# Design review: a nanobody against a NIPSNAP family protein

The target is a NIPSNAP family protein from Pseudomonadota, or possibly one domain of it.

Target sequence: MILEERRYTLVPGGISQYIAQYGALGRESQERHLGKMVGCFQSEVGELNQLIFLWRYESMADRETRRAALMADARFAEFRKSVRALLVQQKNCILNAVVFPEATP

Starting nanobody: EVQLVESGGGLVQPGRSLTLSCAASGFDFDDYLMGWYRQAPGKQRELVAAINNVGAYYADSVKGRFTISRDNAKNSIYLQMNSLRPEDTALYYCARGDWLDDQYSPVWGQGTQVTVSS

The site centres on a target helix carrying Arg80, Arg84 and Ala85, and the following stretch from Leu87 to Asn92. It also takes in a loop at Val11 and Pro12, and a basic patch of Arg6, Arg63 and Arg67. Numbering is sequential along each chain, with no antibody scheme.

All structures and effects here are computed predictions, unconfirmed by experiment. Each candidate carries binder mutations made on the template, the best design so far, and is compared with it.

## CDR3, CDR1 and the target's arginines

With tyrosine 32 to arginine, aspartate 101 to glutamine and glutamine 103 to isoleucine, the predicted interaction is severely undermined. The binder can no longer be placed reliably. Its positions 101 and 103 only graze the target in the template, whereas Tyr32 hydrogen-bonds to and rests against target Arg84. Repulsion between arginines is a plausible cause, though not isolated.

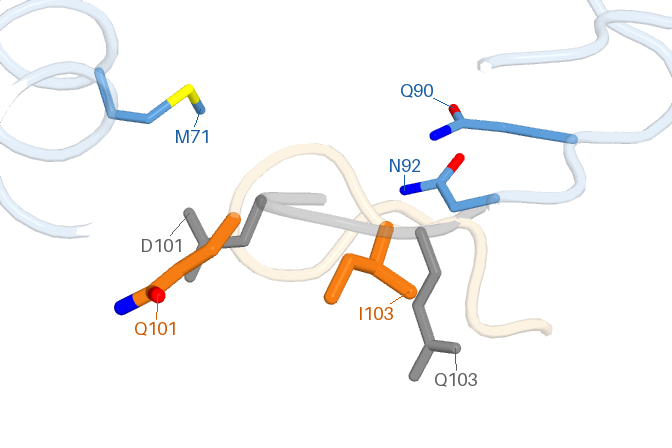
Aspartate 101 to glutamine and glutamine 103 to isoleucine, with old side chains gray, new ones orange, and target Met71, Gln90 and Asn92 blue. Only one of the repeated predictions is pictured each time, with dashes for its possible hydrogen bonds; the text goes by what most predictions agree on, which may be fewer bonds.

The aspartate 31 to glutamate candidate is predicted to bind about as strongly as the template. The longer side chain turns a glancing contact into a salt bridge with target Arg84, but exposed ion pairs often add little. The mutation is not kept.

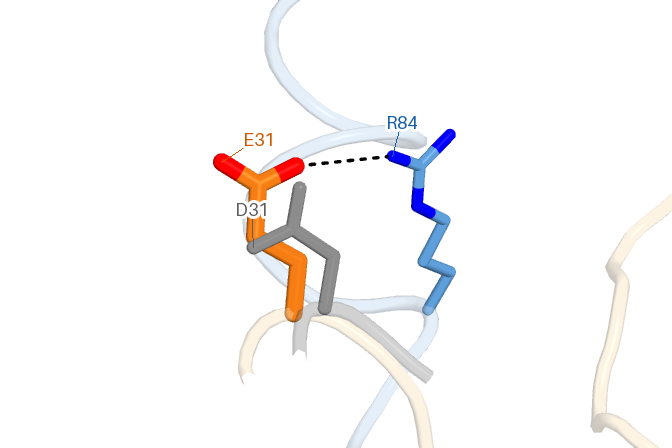
Aspartate 31 to glutamate, beside target Arg84.

## CDR2 and CDR3 on the flanks of the site

Next come alanine 56 to isoleucine, tyrosine 57 to valine and aspartate 102 to glycine. Predicted verdict: a large loss. No dependable pose emerges. In the template, Ala56 hardly reaches the target, Tyr57 covers target Thr9, Pro12 and Val88, and Asp102 pairs with the basic patch. Losing either the ring or the acid could explain the result.

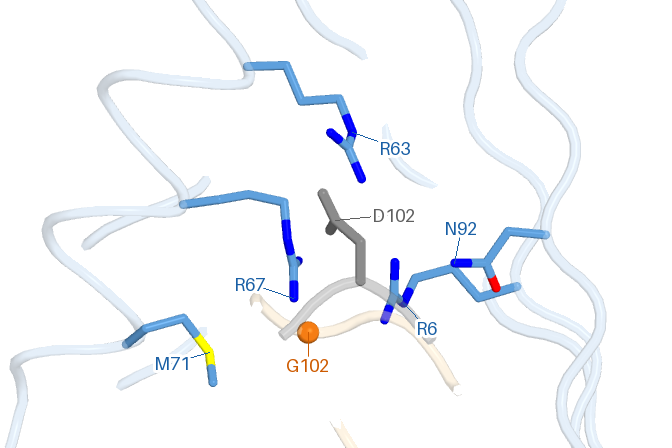
Aspartate 102 to glycine, with target Arg6, Arg63 and Arg67.

For tyrosine 32 to phenylalanine with tyrosine 57 to aspartate, modelled binding is far worse. The pose is uncertain. Phenylalanine lacks the hydroxyl that probably bonds to target Arg84, while aspartate puts a charge where a ring lay against target Pro12 and Val88.

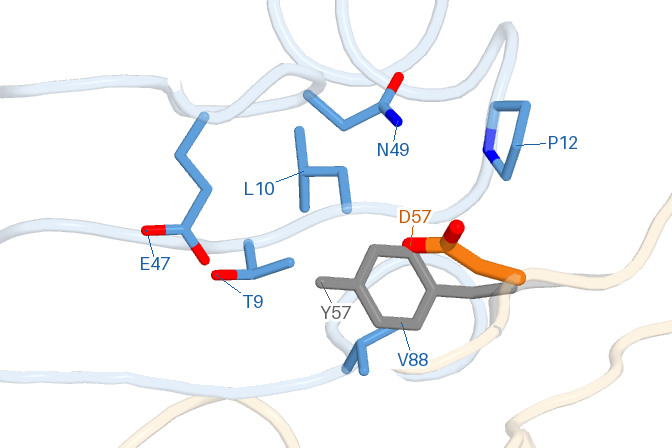
Tyrosine 57 to aspartate, overlaid on the earlier pose near target Thr9, Pro12 and Val88.

With glycine 55 to asparagine, tryptophan 99 to tyrosine and glutamine 103 to glutamate, predicted binding improves. Binder Asn55 takes over from Asn52 in contacting target Val11. Tyr99 gives up tryptophan's contacts with target Phe79 and Gln90, but stays against Arg80 and Leu87 and hydrogen-bonds to target Tyr8. Binder position 103 remains peripheral. The credit cannot be divided, and all three mutations enter the template.

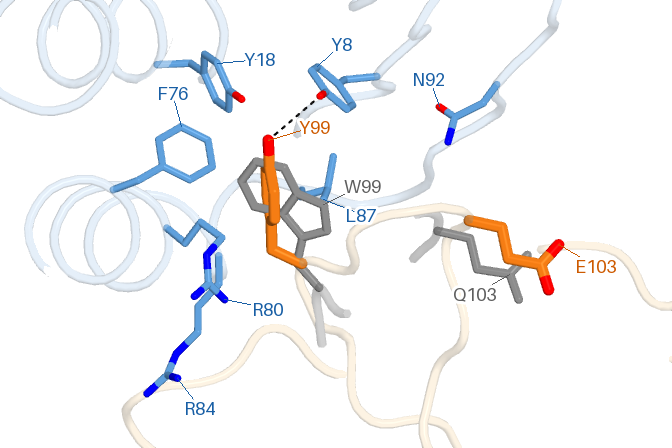
Tryptophan 99 to tyrosine and glutamine 103 to glutamate, with target Tyr8, Arg80, Leu87 and Asn92.

## CDR1 and the helix around target Arg84

Tyrosine 32 to alanine, tyrosine 57 to threonine and tyrosine 99 to isoleucine together greatly weaken the modelled interaction. No credible pose remains. The mutations strip rings from target Arg84, Pro12 and Leu87 respectively, probably removing too much packing at once.

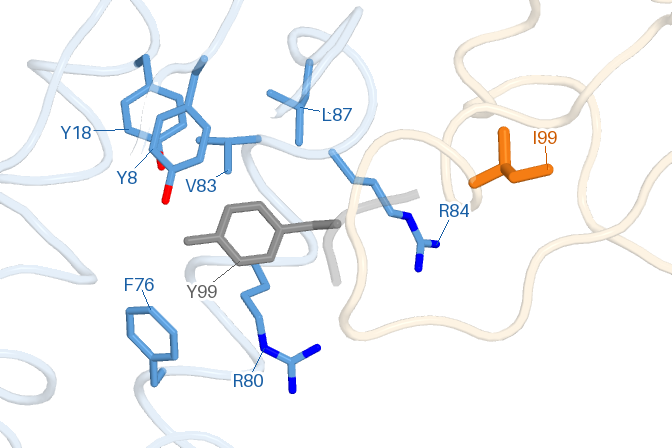
Tyrosine 99 to isoleucine, overlaid on the earlier pose near target Tyr8, Arg80 and Leu87.

The candidate with aspartate 31 to glutamate, leucine 33 to proline and tyrosine 57 to histidine is expected to bind far less strongly than the template. Its placement is unresolved. Glu31 was neutral earlier, so suspicion falls on the others: proline may distort the backbone where Leu33 meets target Ala85 and Val88, and histidine offers a smaller, more polar ring.

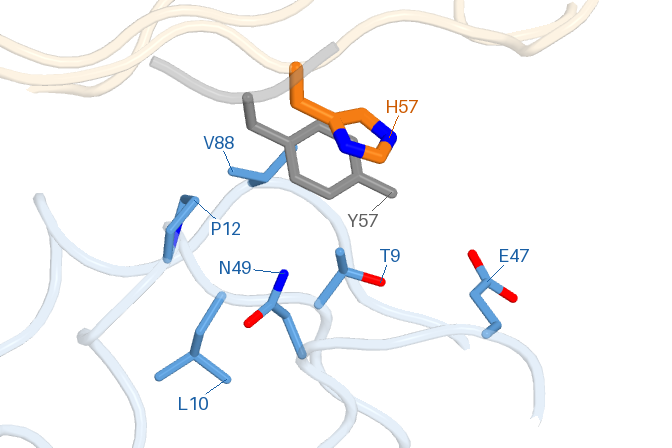
Tyrosine 57 to histidine, with target Thr9, Pro12 and Val88.

Tyrosine 32 to lysine is tested alone. Computed verdict: a large loss. This one mutation leaves the binder without a trustworthy pose. The likely reason is that a ring that supports and hydrogen-bonds to target Arg84 gives way to a flexible chain sharing the arginine's charge.

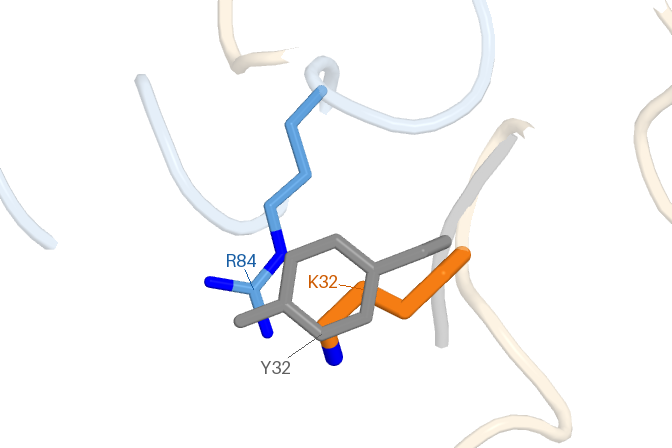
Tyrosine 32 to lysine, overlaid on the earlier pose beside target Arg84.

For tyrosine 32 to glutamate with leucine 33 to isoleucine, the interface is predicted to bind far worse. No clear pose is found. An opposite charge may be no substitute for a ring against target Arg84, although branched isoleucine could also fit poorly against target Ala85 and Val88.

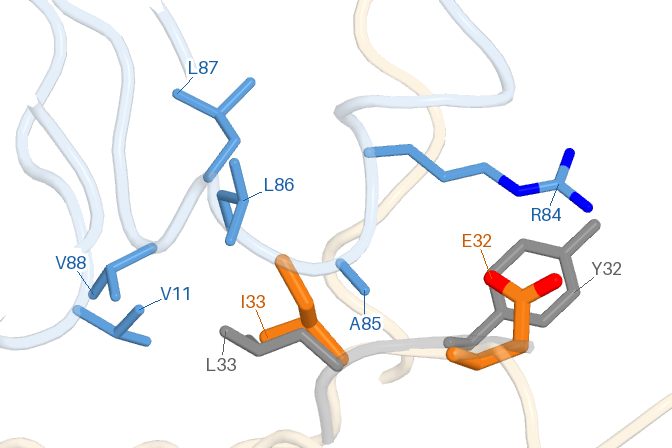
Leucine 33 to isoleucine and tyrosine 32 to glutamate, overlaid on the earlier pose near target Arg84, Ala85 and Val88.

## CDR3 along the target strand

With tyrosine 104 to lysine, predicted binding persists essentially unchanged. The tyrosine lies along target Val88, Gln89 and Gln90, whereas lysine finds no lasting partner. New contacts, from binder Leu100 to target Leu87 and binder Asp102 to target Asn92, may offset this and the hydrogen bonds lost elsewhere. The template keeps tyrosine.

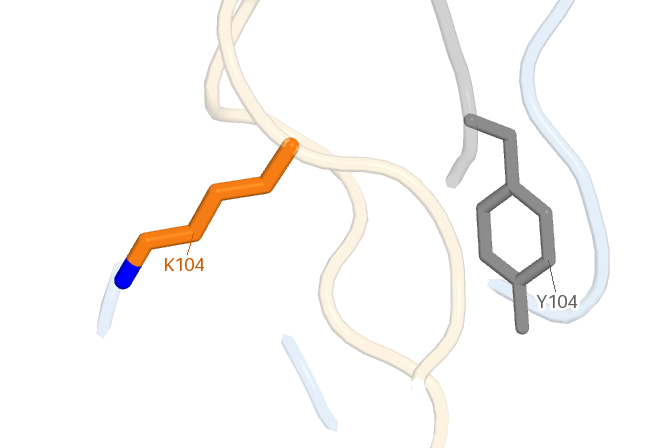
Tyrosine 104 to lysine, with the old binder overlaid on the new pose and no target residue close enough to draw.

Due to tyrosine 104 to tryptophan, the predicted interaction is reinforced. The larger ring extends the packing to target Leu87, and the residue hydrogen-bonds to the target's Val88 backbone and, through its own backbone, to Gln90. Binder Asp98 gains a salt bridge with target Arg84, while some links to the basic patch lapse. Broader coverage of the strand probably helps, and Trp104 joins the template.

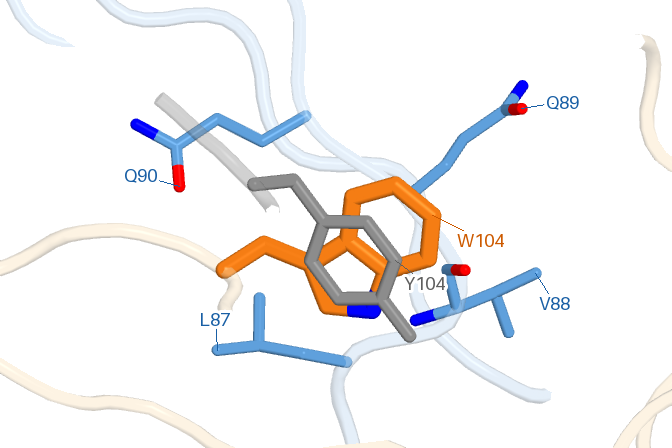
Tyrosine 104 to tryptophan, with target Leu87, Val88, Gln89 and Gln90.

## CDR2 against target Pro12 and Val88

The asparagine 55 to tyrosine candidate is modelled as binding far less strongly than the template. Asn55 by now touches target Pro12 and hydrogen-bonds to its backbone, while tyrosine yields no reliable pose. Since both glycine and asparagine are accommodated, the ring is probably too bulky.

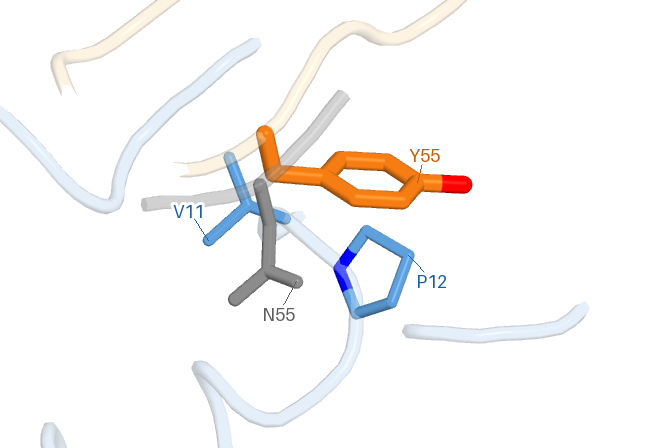
Asparagine 55 to tyrosine, beside target Val11 and Pro12.

Tyrosine 32 to threonine, alanine 50 to tyrosine and glutamate 103 to aspartate come together. Predicted verdict: a large loss. The binder's position becomes uncertain. Threonine removes the ring from target Arg84, tyrosine may crowd target Val88 where alanine fits, and aspartate may fall short of the glutamate's current partners, target Arg6, Gln90 and Asn92.

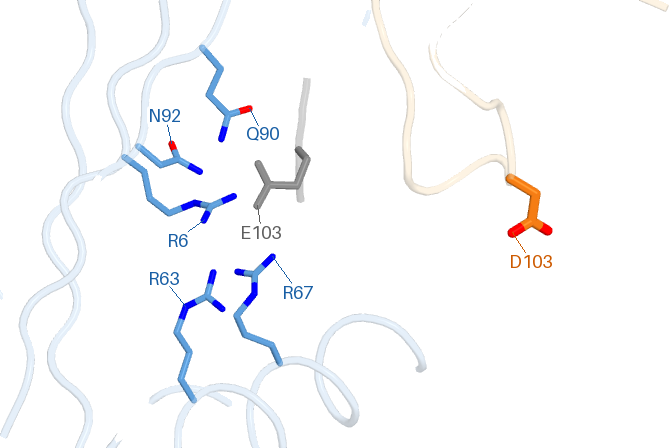
Glutamate 103 to aspartate, overlaid on the earlier pose near target Arg6, Gln90 and Asn92.

## CDR3 between the helix, strand and basic patch

With aspartate 101 to glycine and glutamate 103 to glutamine, computed binding improves. Where Asp101 only brushed target Arg80, the Gly101 backbone hydrogen-bonds to it, and binder Tyr99 trades its contacts with target Tyr8 for a bond to the Arg80 backbone. Restoring Gln103 gives up glutamate's polar contacts but removes a negative charge near target Glu4. Flexibility or reduced repulsion could be responsible, and both mutations are carried forward.

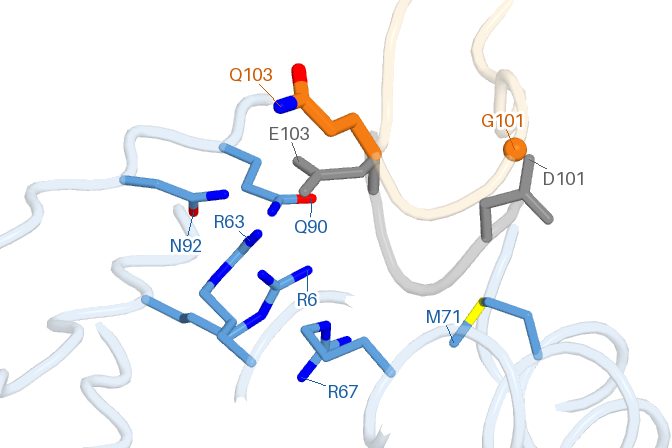
Glutamate 103 to glutamine and aspartate 101 to glycine, with target Arg6, Arg67, Met71, Gln90 and Asn92.

Alanine 50 to glycine, asparagine 55 to proline and tryptophan 104 to glutamine sharply undermine the predicted interaction. No convincing pose results. The candidate gives up a methyl group against target Val88, an amide beside target Pro12 and the ring along the strand, and any of these may matter.

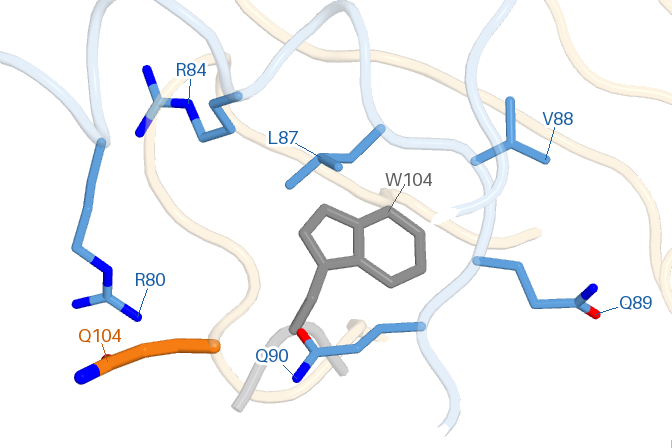
Tryptophan 104 to glutamine, overlaid on the earlier pose near target Leu87, Val88, Gln89 and Gln90.

For tyrosine 32 to tryptophan, aspartate 98 to tyrosine and tryptophan 104 to isoleucine, predicted binding is worse. The pose shifts, with Tyr98 occupying the target strand and Ile104 making no stable contact. Target Arg84 still has a ring against it, but loses its hydrogen bond and salt bridge to binder positions 32 and 98. New packing of binder Leu100 against target Tyr8, Tyr18 and Phe79 apparently does not compensate.

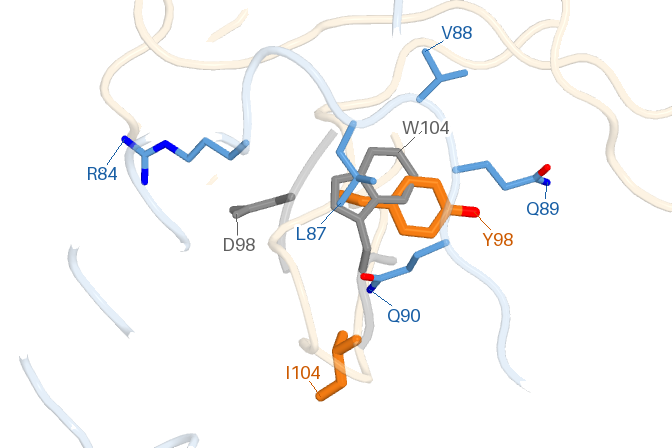
Aspartate 98 to tyrosine and tryptophan 104 to isoleucine, with target Arg84 and Leu87 through Gln90.

With tyrosine 57 to phenylalanine and aspartate 102 to tryptophan, expected binding deteriorates steeply. The complex cannot be modelled with confidence. Phenylalanine preserves the ring that meets target Pro12, so replacing the acid at the basic patch with a bulky neutral group is the likelier cause, though it is not tested alone.

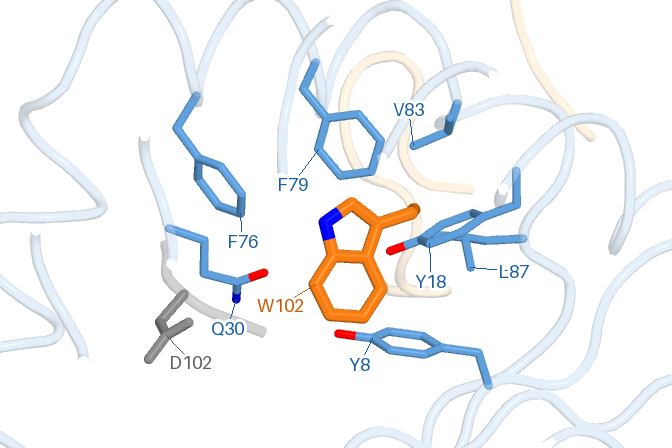
Aspartate 102 to tryptophan, overlaid on the earlier pose with target Tyr8, Tyr18, Phe76 and Phe79.

## The whole interface

The best design carries glycine 55 to asparagine, tryptophan 99 to tyrosine, aspartate 101 to glycine and tyrosine 104 to tryptophan. It is predicted to bind far better than the starting nanobody, with moderate confidence in the interface.

Final sequence: EVQLVESGGGLVQPGRSLTLSCAASGFDFDDYLMGWYRQAPGKQRELVAAINNVNAYYADSVKGRFTISRDNAKNSIYLQMNSLRPEDTALYYCARGDYLGDQWSPVWGQGTQVTVSS

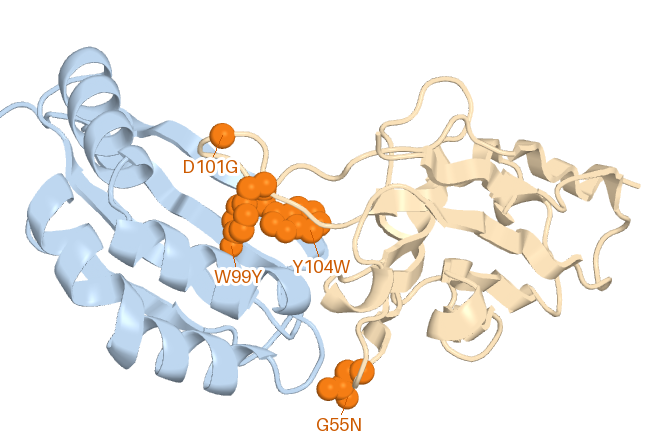
The final complex, with the target pale blue, the binder pale orange and side chains that differ from the start as orange spheres.

The predictions favor tyrosine at binder position 32 against target Arg84, tryptophan at 104 along the strand, and a compact residue such as asparagine at 55 beside target Pro12. Single mutations support each of these.

Evidence from combined mutations is less direct. It favors binder Tyr57 over target Pro12 and Val88, Asp102 facing the basic patch, Tyr99 and Gly101 beside target Arg80, and a neutral residue at 103. The binder's Leu33, Leu47 and Ala50 give target Val88 a nonpolar surround, and its Asp98 pairs with target Arg84.

The predictions argue against a positive charge at binder position 32 and bulk at 55. More tentatively, they discourage replacing Tyr57 or Asp102, or reshaping the packing around target Val88.